# A nanobody against the strands of a Streptomyces polyketide cyclase

An arginine lies on a strand of the target, its long, positively charged side chain surrounded by leucines, threonines and glutamates. The target is a polyketide cyclase from Streptomyces, possibly just one domain of it, and the binder is a nanobody. Every structure and binding outcome here is a computer prediction, with nothing measured.

Target: MTATEHEIFVNVPVQNVWATLTDPAHRQRWYGAGELTVEVEEPMRTFAFRSGSGLVGFTLQIGPGGTRVLLRETERSPRDWDAALAEISEVAQSLS

Starting nanobody: EVQLVESGGGLVQTGGSLRLSCTASGSISSFFFMGWYRQVPGTQYELVAGILRSGSPLYEDSVKGRFTISRDNAKNTLYLQMNSLKPEDTGMYYCAGWIFRDGSDSWGQGTQVTVSS

Computed backbone of the complex, before any changes:
Amino acid sequence: MTATEHEIFVNVPVQNVWATLTDPAHRQRWYGAGELTVEVEEPMRTFAFRSGSGLVGFTLQIGPGGTRVLLRETERSPRDWDAALAEISEVAQSLS
Amino acid sequence: EVQLVESGGGLVQTGGSLRLSCTASGSISSFFFMGWYRQVPGTQYELVAGILRSGSPLYEDSVKGRFTISRDNAKNTLYLQMNSLKPEDTGMYYCAGWIFRDGSDSWGQGTQVTVSS
Repeated sequence: MTATEHEIFVNVPVQNVWATLTDPAHRQRWYGAGELTVEVEEPMRTFAFRSGSGLVGFTLQIGPGGTRVLLRETERSPRDWDAALAEISEVAQSLS
Repeated sequence: EVQLVESGGGLVQTGGSLRLSCTASGSISSFFFMGWYRQVPGTQYELVAGILRSGSPLYEDSVKGRFTISRDNAKNTLYLQMNSLKPEDTGMYYCAGWIFRDGSDSWGQGTQVTVSS
């Protein structure tokens, strides 16, 4: 609908993706500097934080040989999420 | 799948009030986020107010102090109390809920709010 959705698959364990999303040092690579207001943090499963008047949420699922990463925005933003997800994939792979 | 149905829209004069209701076909307690969106034809949807599963509300700046979002989990209903209405509040208002899983977000059909000058 009006919300945005993006999906990638990264050939790494879910722990690598989780660290990429939740560690502030890694987050600078795909999101930028600054603090997040984290609203949902369910380890290895769901990470969601405030963005504008809504939320951005990541859902992780273990799949064959890797991790499925689903991103949803409750309110569309100007951020280039295709580029951000590419950075998330690169960082998560580098942690192996 | 939870279905959402909005009601309570209508025609009101500037300065007036309306209370929107969004009734769900099932439990709303599992939504991490529920929101009220509005759209003027030919424009993008605008998130007006949101409410977290914890009950904490979030508001767009243009409605702060005038609108109040709330929910009643026992009645599976989300509310938007709109006070001090202005002509720029005119639009179709939609209720939506997010669980952040495939096929889990839900949207209503909308209710029209028209504010006359």

Numbering is sequential along each chain, not by an antibody scheme. Each candidate carries replacements in the nanobody and is compared with the parent sequence, the best design up to that point.

## The binding loops and the target's strands

Q: What do F32V in CDR1 and L58M in CDR2 do?

A: The starting nanobody has no reliable modelled position, so the old contacts are unknown. Predicted affinity is much higher, and this becomes the parent sequence. Val32 rests against the target's Val40, and Met58 against its Arg50 and Ser53. Both may improve the fit, but their contributions cannot be separated.

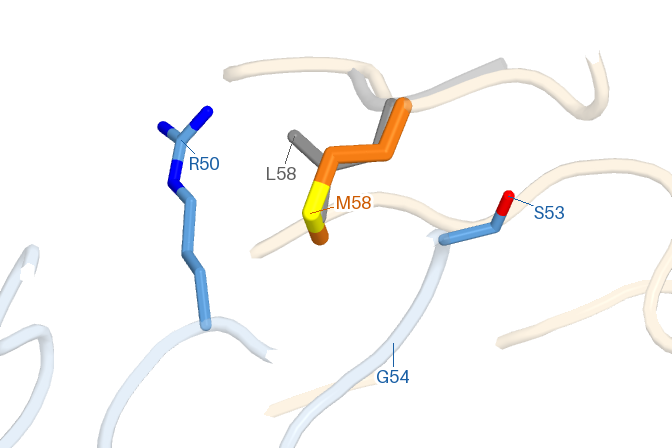
L58M beside the target's Arg50, Ser53 and Gly54, with the old side chain gray, the new one orange and target residues blue. The close-ups each come from a single predicted structure, whose polar contacts are dashed; a bond that most other predictions lack is treated as absent in the text.

Q: How does D105E in CDR3 fare?

A: Asp105 forms a salt bridge with the target's Arg72. The replacement is computed to be favorable and is kept. Glu105 retains the bridge and hydrogen-bonds to the backbone of the target's Ala3, probably thanks to its extra reach. The nanobody's Gln44 also picks up the target's Arg76.

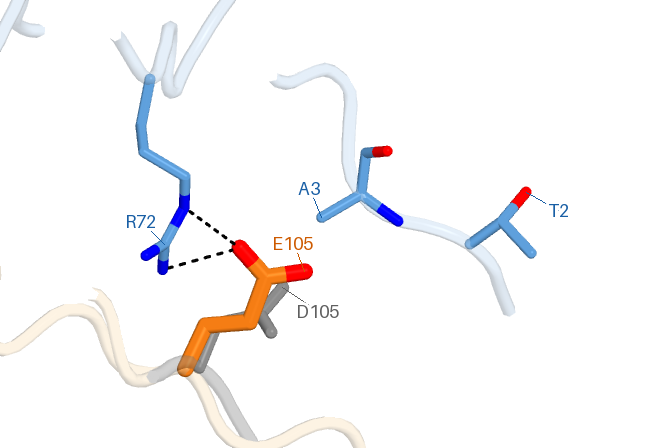
D105E with the target's Thr2, Ala3 and Arg72.

Q: What about L52W with F100Y?

A: Leu52 touches the target's Glu39 and Leu55. Phe100 lies against the target's Leu55, Gly57 and Thr74, and its backbone bonds to Thr59. The candidate underperforms badly in silico and cannot be placed reliably. Either larger side chain could crowd the surface around Leu55.

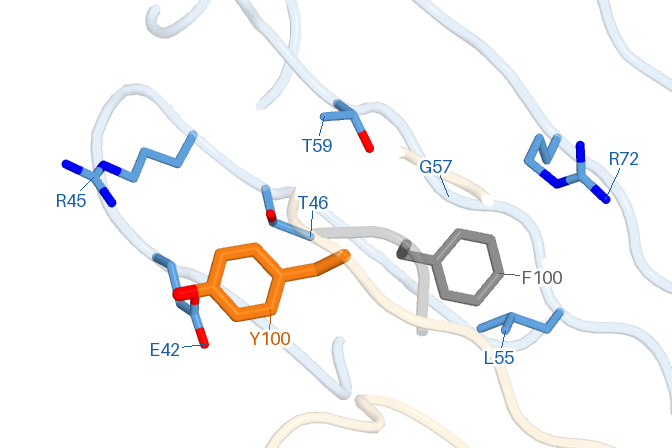
F100Y near the target's Leu55, Gly57 and Thr59.

Q: What follows from E105L?

A: Glu105 links the target's Arg72 and Ala3 backbone. Predicted affinity is much lower. Leucine only grazes Arg72 and can make neither a salt bridge nor a side-chain hydrogen bond, suggesting that the acidic group matters.

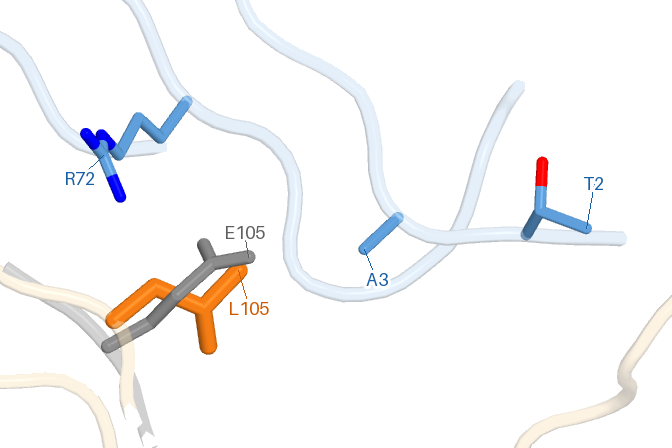
E105L with the target's Thr2, Ala3 and Arg72.

Q: How do G103E and S104I compare with the parent sequence?

A: Gly103 bonds through its backbone to the target's Arg72, which Ser104 just brushes. The pair is computed to be strongly unfavorable. Glu103 keeps the backbone bond, meets the target's Leu70 and gains a salt bridge with its Arg68, while Ile104 stays peripheral. These contacts do not explain the drop.

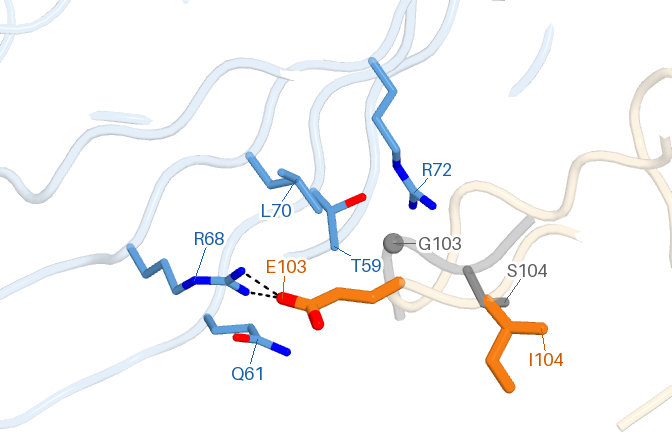
G103E and S104I near the target's Arg68, Leu70 and Arg72.

Q: What happens with V32Y and S104Y?

A: Val32 sits against the target's Val40, and Ser104 skims its Arg72. Predicted affinity falls sharply, and no dependable complex emerges. A tyrosine may fit poorly beside Val40, though either replacement could be responsible.

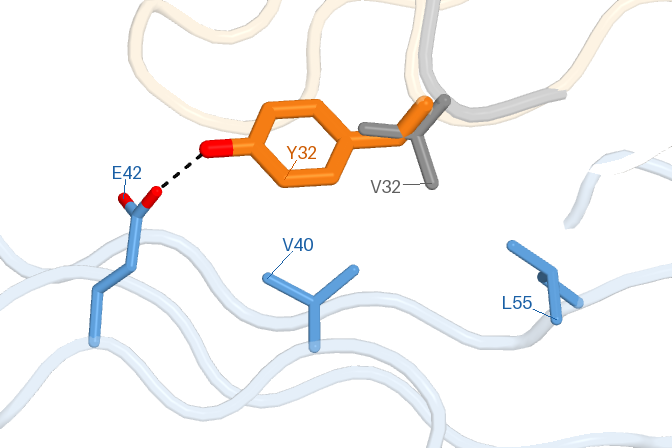
V32Y near the target's Val40, Glu42 and Leu55.

Q: And F100A with G103E?

A: Phe100 covers the target's Leu55, Gly57 and Thr74, and the Gly103 backbone bonds to its Arg72. This candidate underperforms by a wide margin in silico, with no settled binding position. Losing the ring plausibly costs hydrophobic contact, but Glu103 also featured in an earlier large drop.

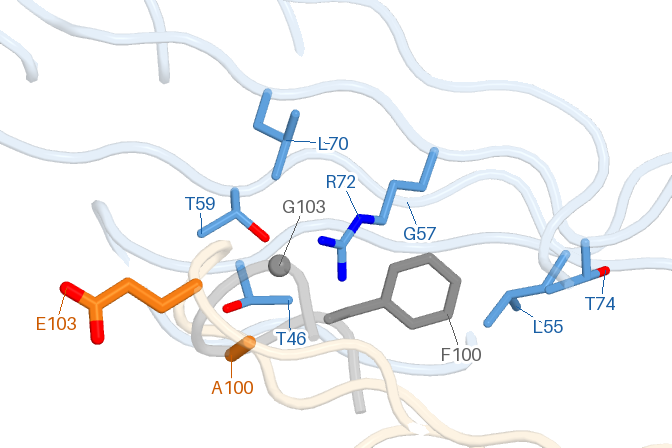
F100A and G103E among the target's Leu55, Gly57, Thr59, Leu70 and Arg72.

## CDR2 and the edges of the site

Q: What is the effect of L52S?

A: Leu52 contacts the target's Glu39 and Leu55. Predicted affinity is lower. Serine hydrogen-bonds to Glu39 but no longer reaches Leu55, so the polar bond seemingly does not repay the lost hydrophobic contact.

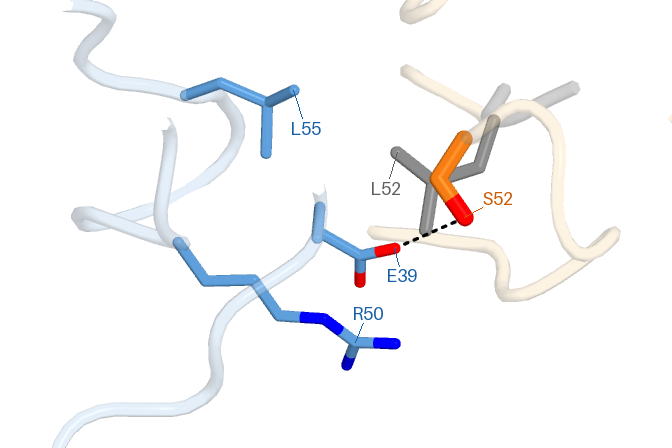
L52S with the target's Glu39, Arg50 and Leu55.

Q: Where do V32M and D102E lead?

A: Val32 meets the target's Val40, while Asp102 hardly reaches its Thr59. The combination is computed to be very unfavorable, leaving the nanobody's placement uncertain. Both side chains grow longer, and either might disturb the fit.

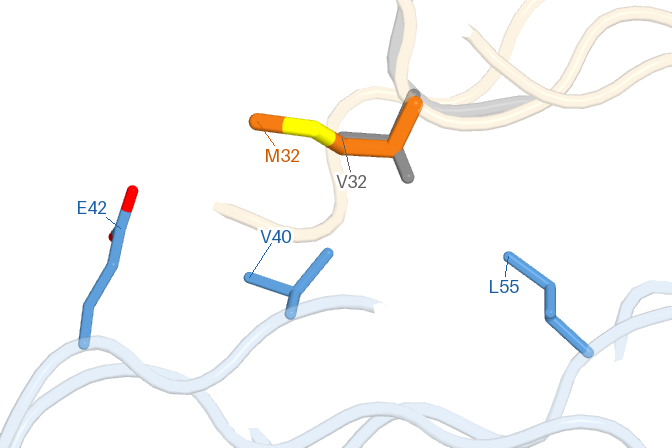
V32M near the target's Val40, Glu42 and Leu55.

Q: What does S104W do?

A: Ser104 has only glancing contact with the target's Arg72. The candidate underperforms in silico. Tryptophan engages Arg72 no better, and the nanobody's Tyr59 loses its backbone bond to the target's Ser53. The bulky ring may shift the binder without adding anything useful.

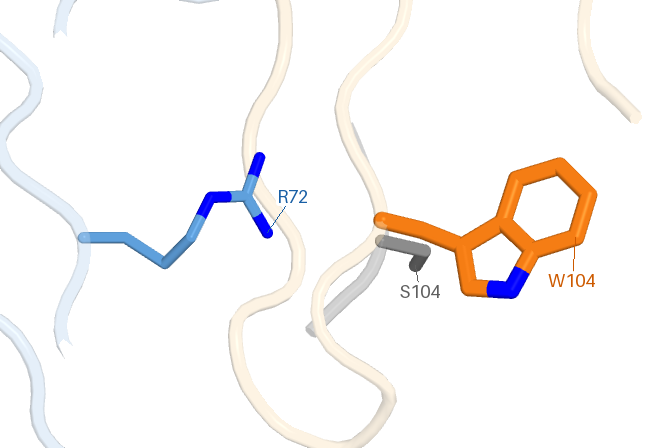
S104W beside the target's Arg72.

Q: How does Y59D fare?

A: The nanobody's Tyr59 uses its backbone to hydrogen-bond to the target's Ser53. Predicted affinity is higher, making this the parent sequence. Asp59 bonds to Ser53 through its side chain, and neighboring Met58 gains contact with the target's Arg50 and Gly54. A short hydrogen-bond acceptor may let CDR2 settle closer to this loop.

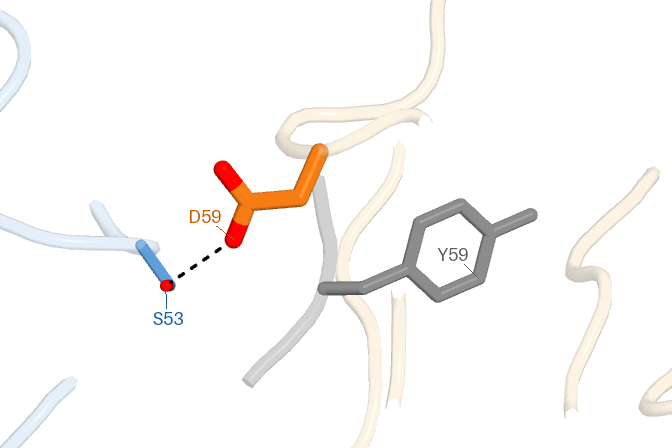
Y59D beside the target's Ser53.

Q: What comes of F100Y with R101L?

A: Phe100 rests on the target's Ala48, Leu55, Gly57 and Thr74. Arg101 forms a salt bridge with the target's Glu42 and lies along its Arg45, despite their matching charges. Predicted affinity is far lower, with no trustworthy arrangement of the chains. Leucine cannot form the bridge, and tyrosine's hydroxyl may suit the patch poorly, so either could be the cause.

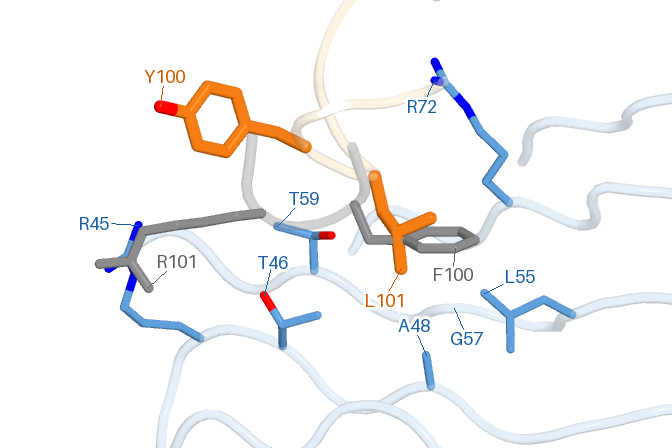
F100Y and R101L near the target's Arg45, Ala48, Leu55 and Gly57.

Q: What about F33A with S104R?

A: Phe33 spans the target's Gly54, Leu55 and Thr74, while Ser104 brushes its Arg72. The pair underperforms heavily in silico. Ala33 retains only Leu55, and the nanobody's Leu47 and Met58 lose the target's Ser53. The missing ring is a likely cause, although Arg104 also brings positive charge near Arg72.

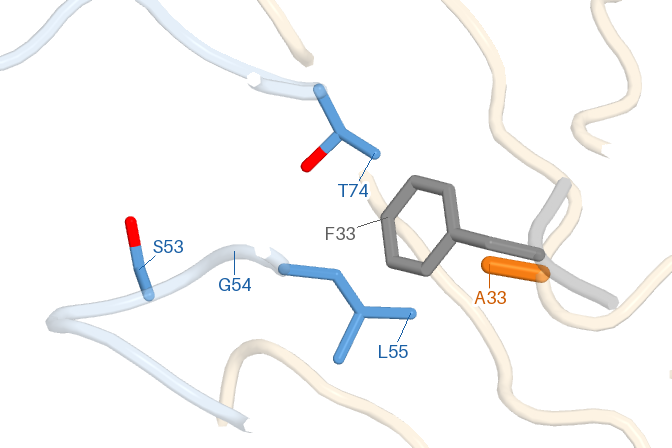
F33A with the target's Ser53, Gly54, Leu55 and Thr74.

## CDR3 around the target's Arg72 and Thr74

Q: What does S104I do alone?

A: Ser104 is at the fringe of the target's Arg72. Predicted affinity is essentially unchanged, and the parent sequence stays. Isoleucine makes no lasting contact with the target. This points to Glu103 as the problem in the earlier G103E and S104I pair, though the parent sequence then was different.

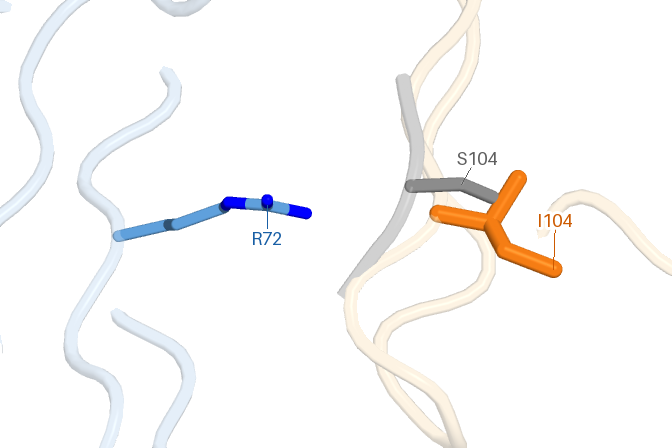
S104I beside the target's Arg72.

Q: How do S104Y and E105Q fare together?

A: Ser104 skims the target's Arg72, while Glu105 forms a salt bridge with it, touches the target's Thr2 and bonds to its Ala3 backbone. The candidate is computed to be unfavorable. Tyr104 finds no consistent partner, and Gln105 merely leans on Arg72. Losing the charge would fit the E105L result, but the tyrosine may contribute.

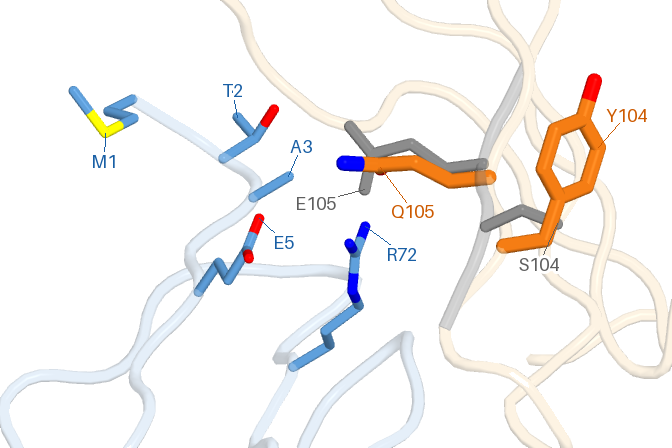
E105Q and S104Y near the target's Thr2, Ala3 and Arg72.

Q: What happens with W98Y and G103A?

A: Trp98 touches the target's Ala3 and Thr74, and the Gly103 backbone bonds to its Arg72. This candidate outperforms in silico and becomes the parent sequence. Tyr98 keeps Thr74, while Ala103 preserves the backbone bond and adds contact with the target's Thr59 and Leu70. Its methyl group may fill a small gap, though neither replacement is tested alone.

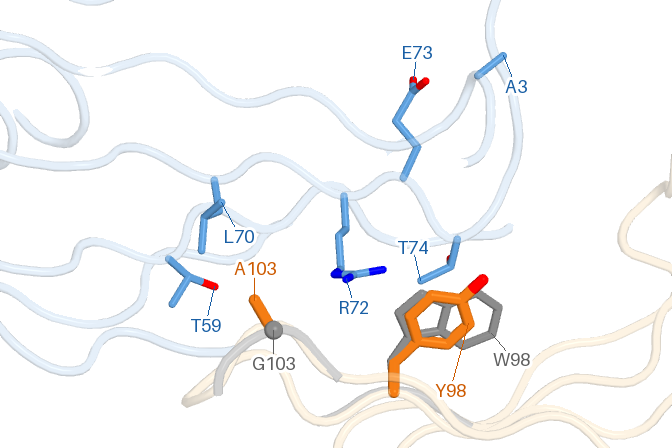
W98Y and G103A with the target's Thr59, Leu70, Arg72 and Thr74.

Q: What is the effect of V32F with Y98Q?

A: Val32 contacts the target's Val40, and Tyr98 its Thr74. Predicted affinity drops steeply. Phe32 still meets Val40, but Gln98 trades Thr74 for a hydrogen bond to the target's Arg72, and the nanobody's Ala103 loses the target's Thr59 and Leu70. The ring at 98 may help seat CDR3, although restoring the starting Phe32 could also hurt.

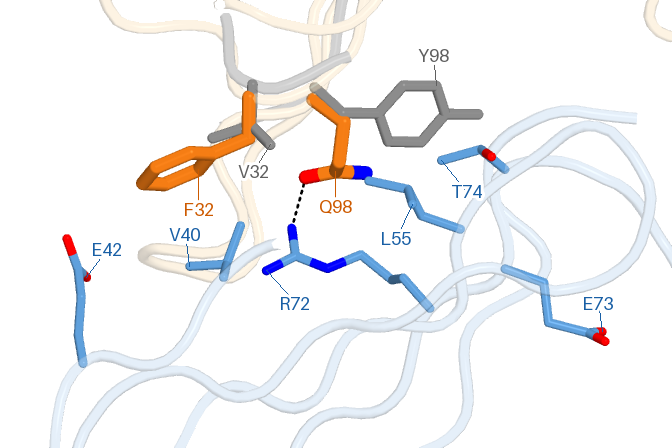
Y98Q and V32F near the target's Val40, Arg72 and Thr74.

Q: And M58W with R101W?

A: Met58 lies along the target's Arg50, Ser53 and Gly54. Arg101 pairs with the target's Glu42 and bonds through its backbone to Arg45. The replacements are computed to be highly unfavorable, and no convincing complex forms. Bulky rings may crowd either spot, and tryptophan cannot keep the salt bridge.

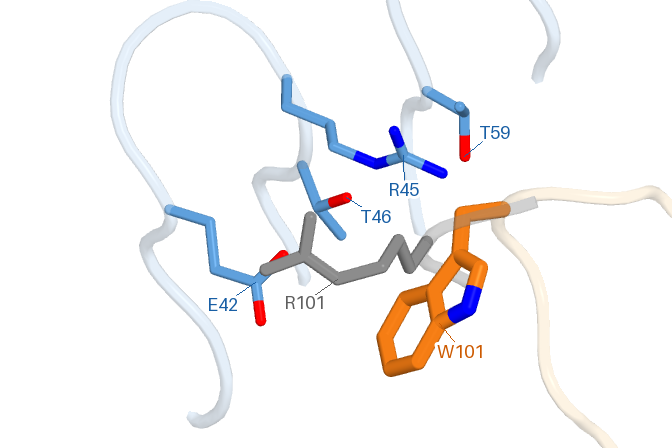
R101W near the target's Glu42, Arg45, Thr46 and Thr59.

Q: What do Y98S and A103D do?

A: Tyr98 rests on the target's Thr74, and Ala103 sits against its Thr59 and Leu70 with a backbone bond to Arg72. Predicted affinity is much lower. Ser98 loses touch with the target, while Asp103 makes only faint contacts and loses the backbone bond. Both the missing ring and a charge beside Leu70 could be costly.

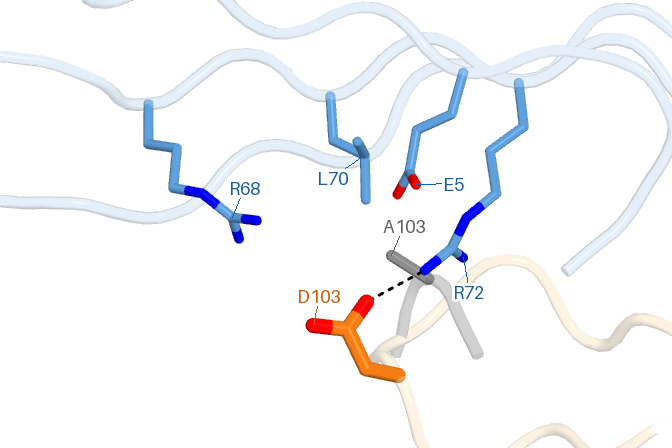
A103D near the target's Glu5, Arg68, Leu70 and Arg72, with the old binder laid onto the new pose.

## The whole interface

The best design carries F32V, L58M, Y59D, W98Y, G103A and D105E. Its predicted affinity is far higher than that of the starting nanobody, and its interface is modelled with confidence.

Final nanobody: EVQLVESGGGLVQTGGSLRLSCTASGSISSFVFMGWYRQVPGTQYELVAGILRSGSPMDEDSVKGRFTISRDNAKNTLYLQMNSLKPEDTGMYYCAGYIFRDASESWGQGTQVTVSS

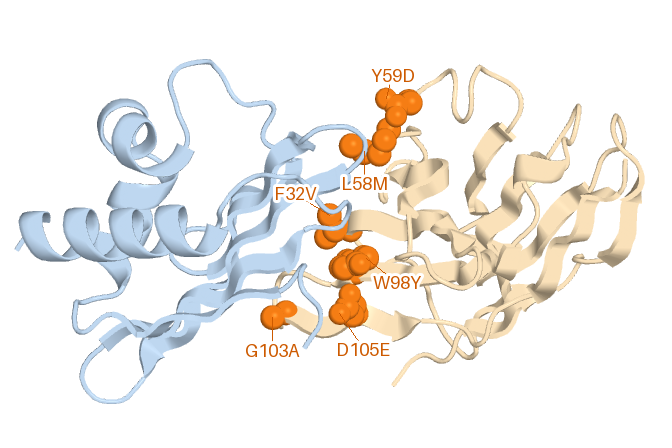
The final complex, with the target pale blue, the binder pale orange and side chains that differ from the start as orange spheres.

The predictions favor a binder that combines nonpolar cover with well-placed charges. The nanobody's Phe33, Leu52 and Phe100 surround the target's Leu55, and an aromatic residue at 98 lies against its Thr74. Val32 meets the target's Val40, while Met58 and Asp59 hold the region around its Ser53. From the framework, Tyr37, Gln44, Tyr45 and Leu47 contact the target's loop from Thr74 to Arg76.

In CDR3, the predictions favor glutamate at 105 for the target's Arg72, arginine at 101 for its Glu42, and a small, uncharged residue at 103 beside its Leu70. Single replacements directly support Glu105, Asp59 and Leu52, while the other preferences rest on paired changes or modelled contacts.

The computed results argue against removing those salt bridges, stripping the rings at 33, 98 or 100, or placing an acid at 103. Candidates with larger residues at 32 or tyrosine at 100 also fare poorly, always alongside another replacement. Position 104 offers little, tolerating isoleucine but losing predicted affinity with tryptophan.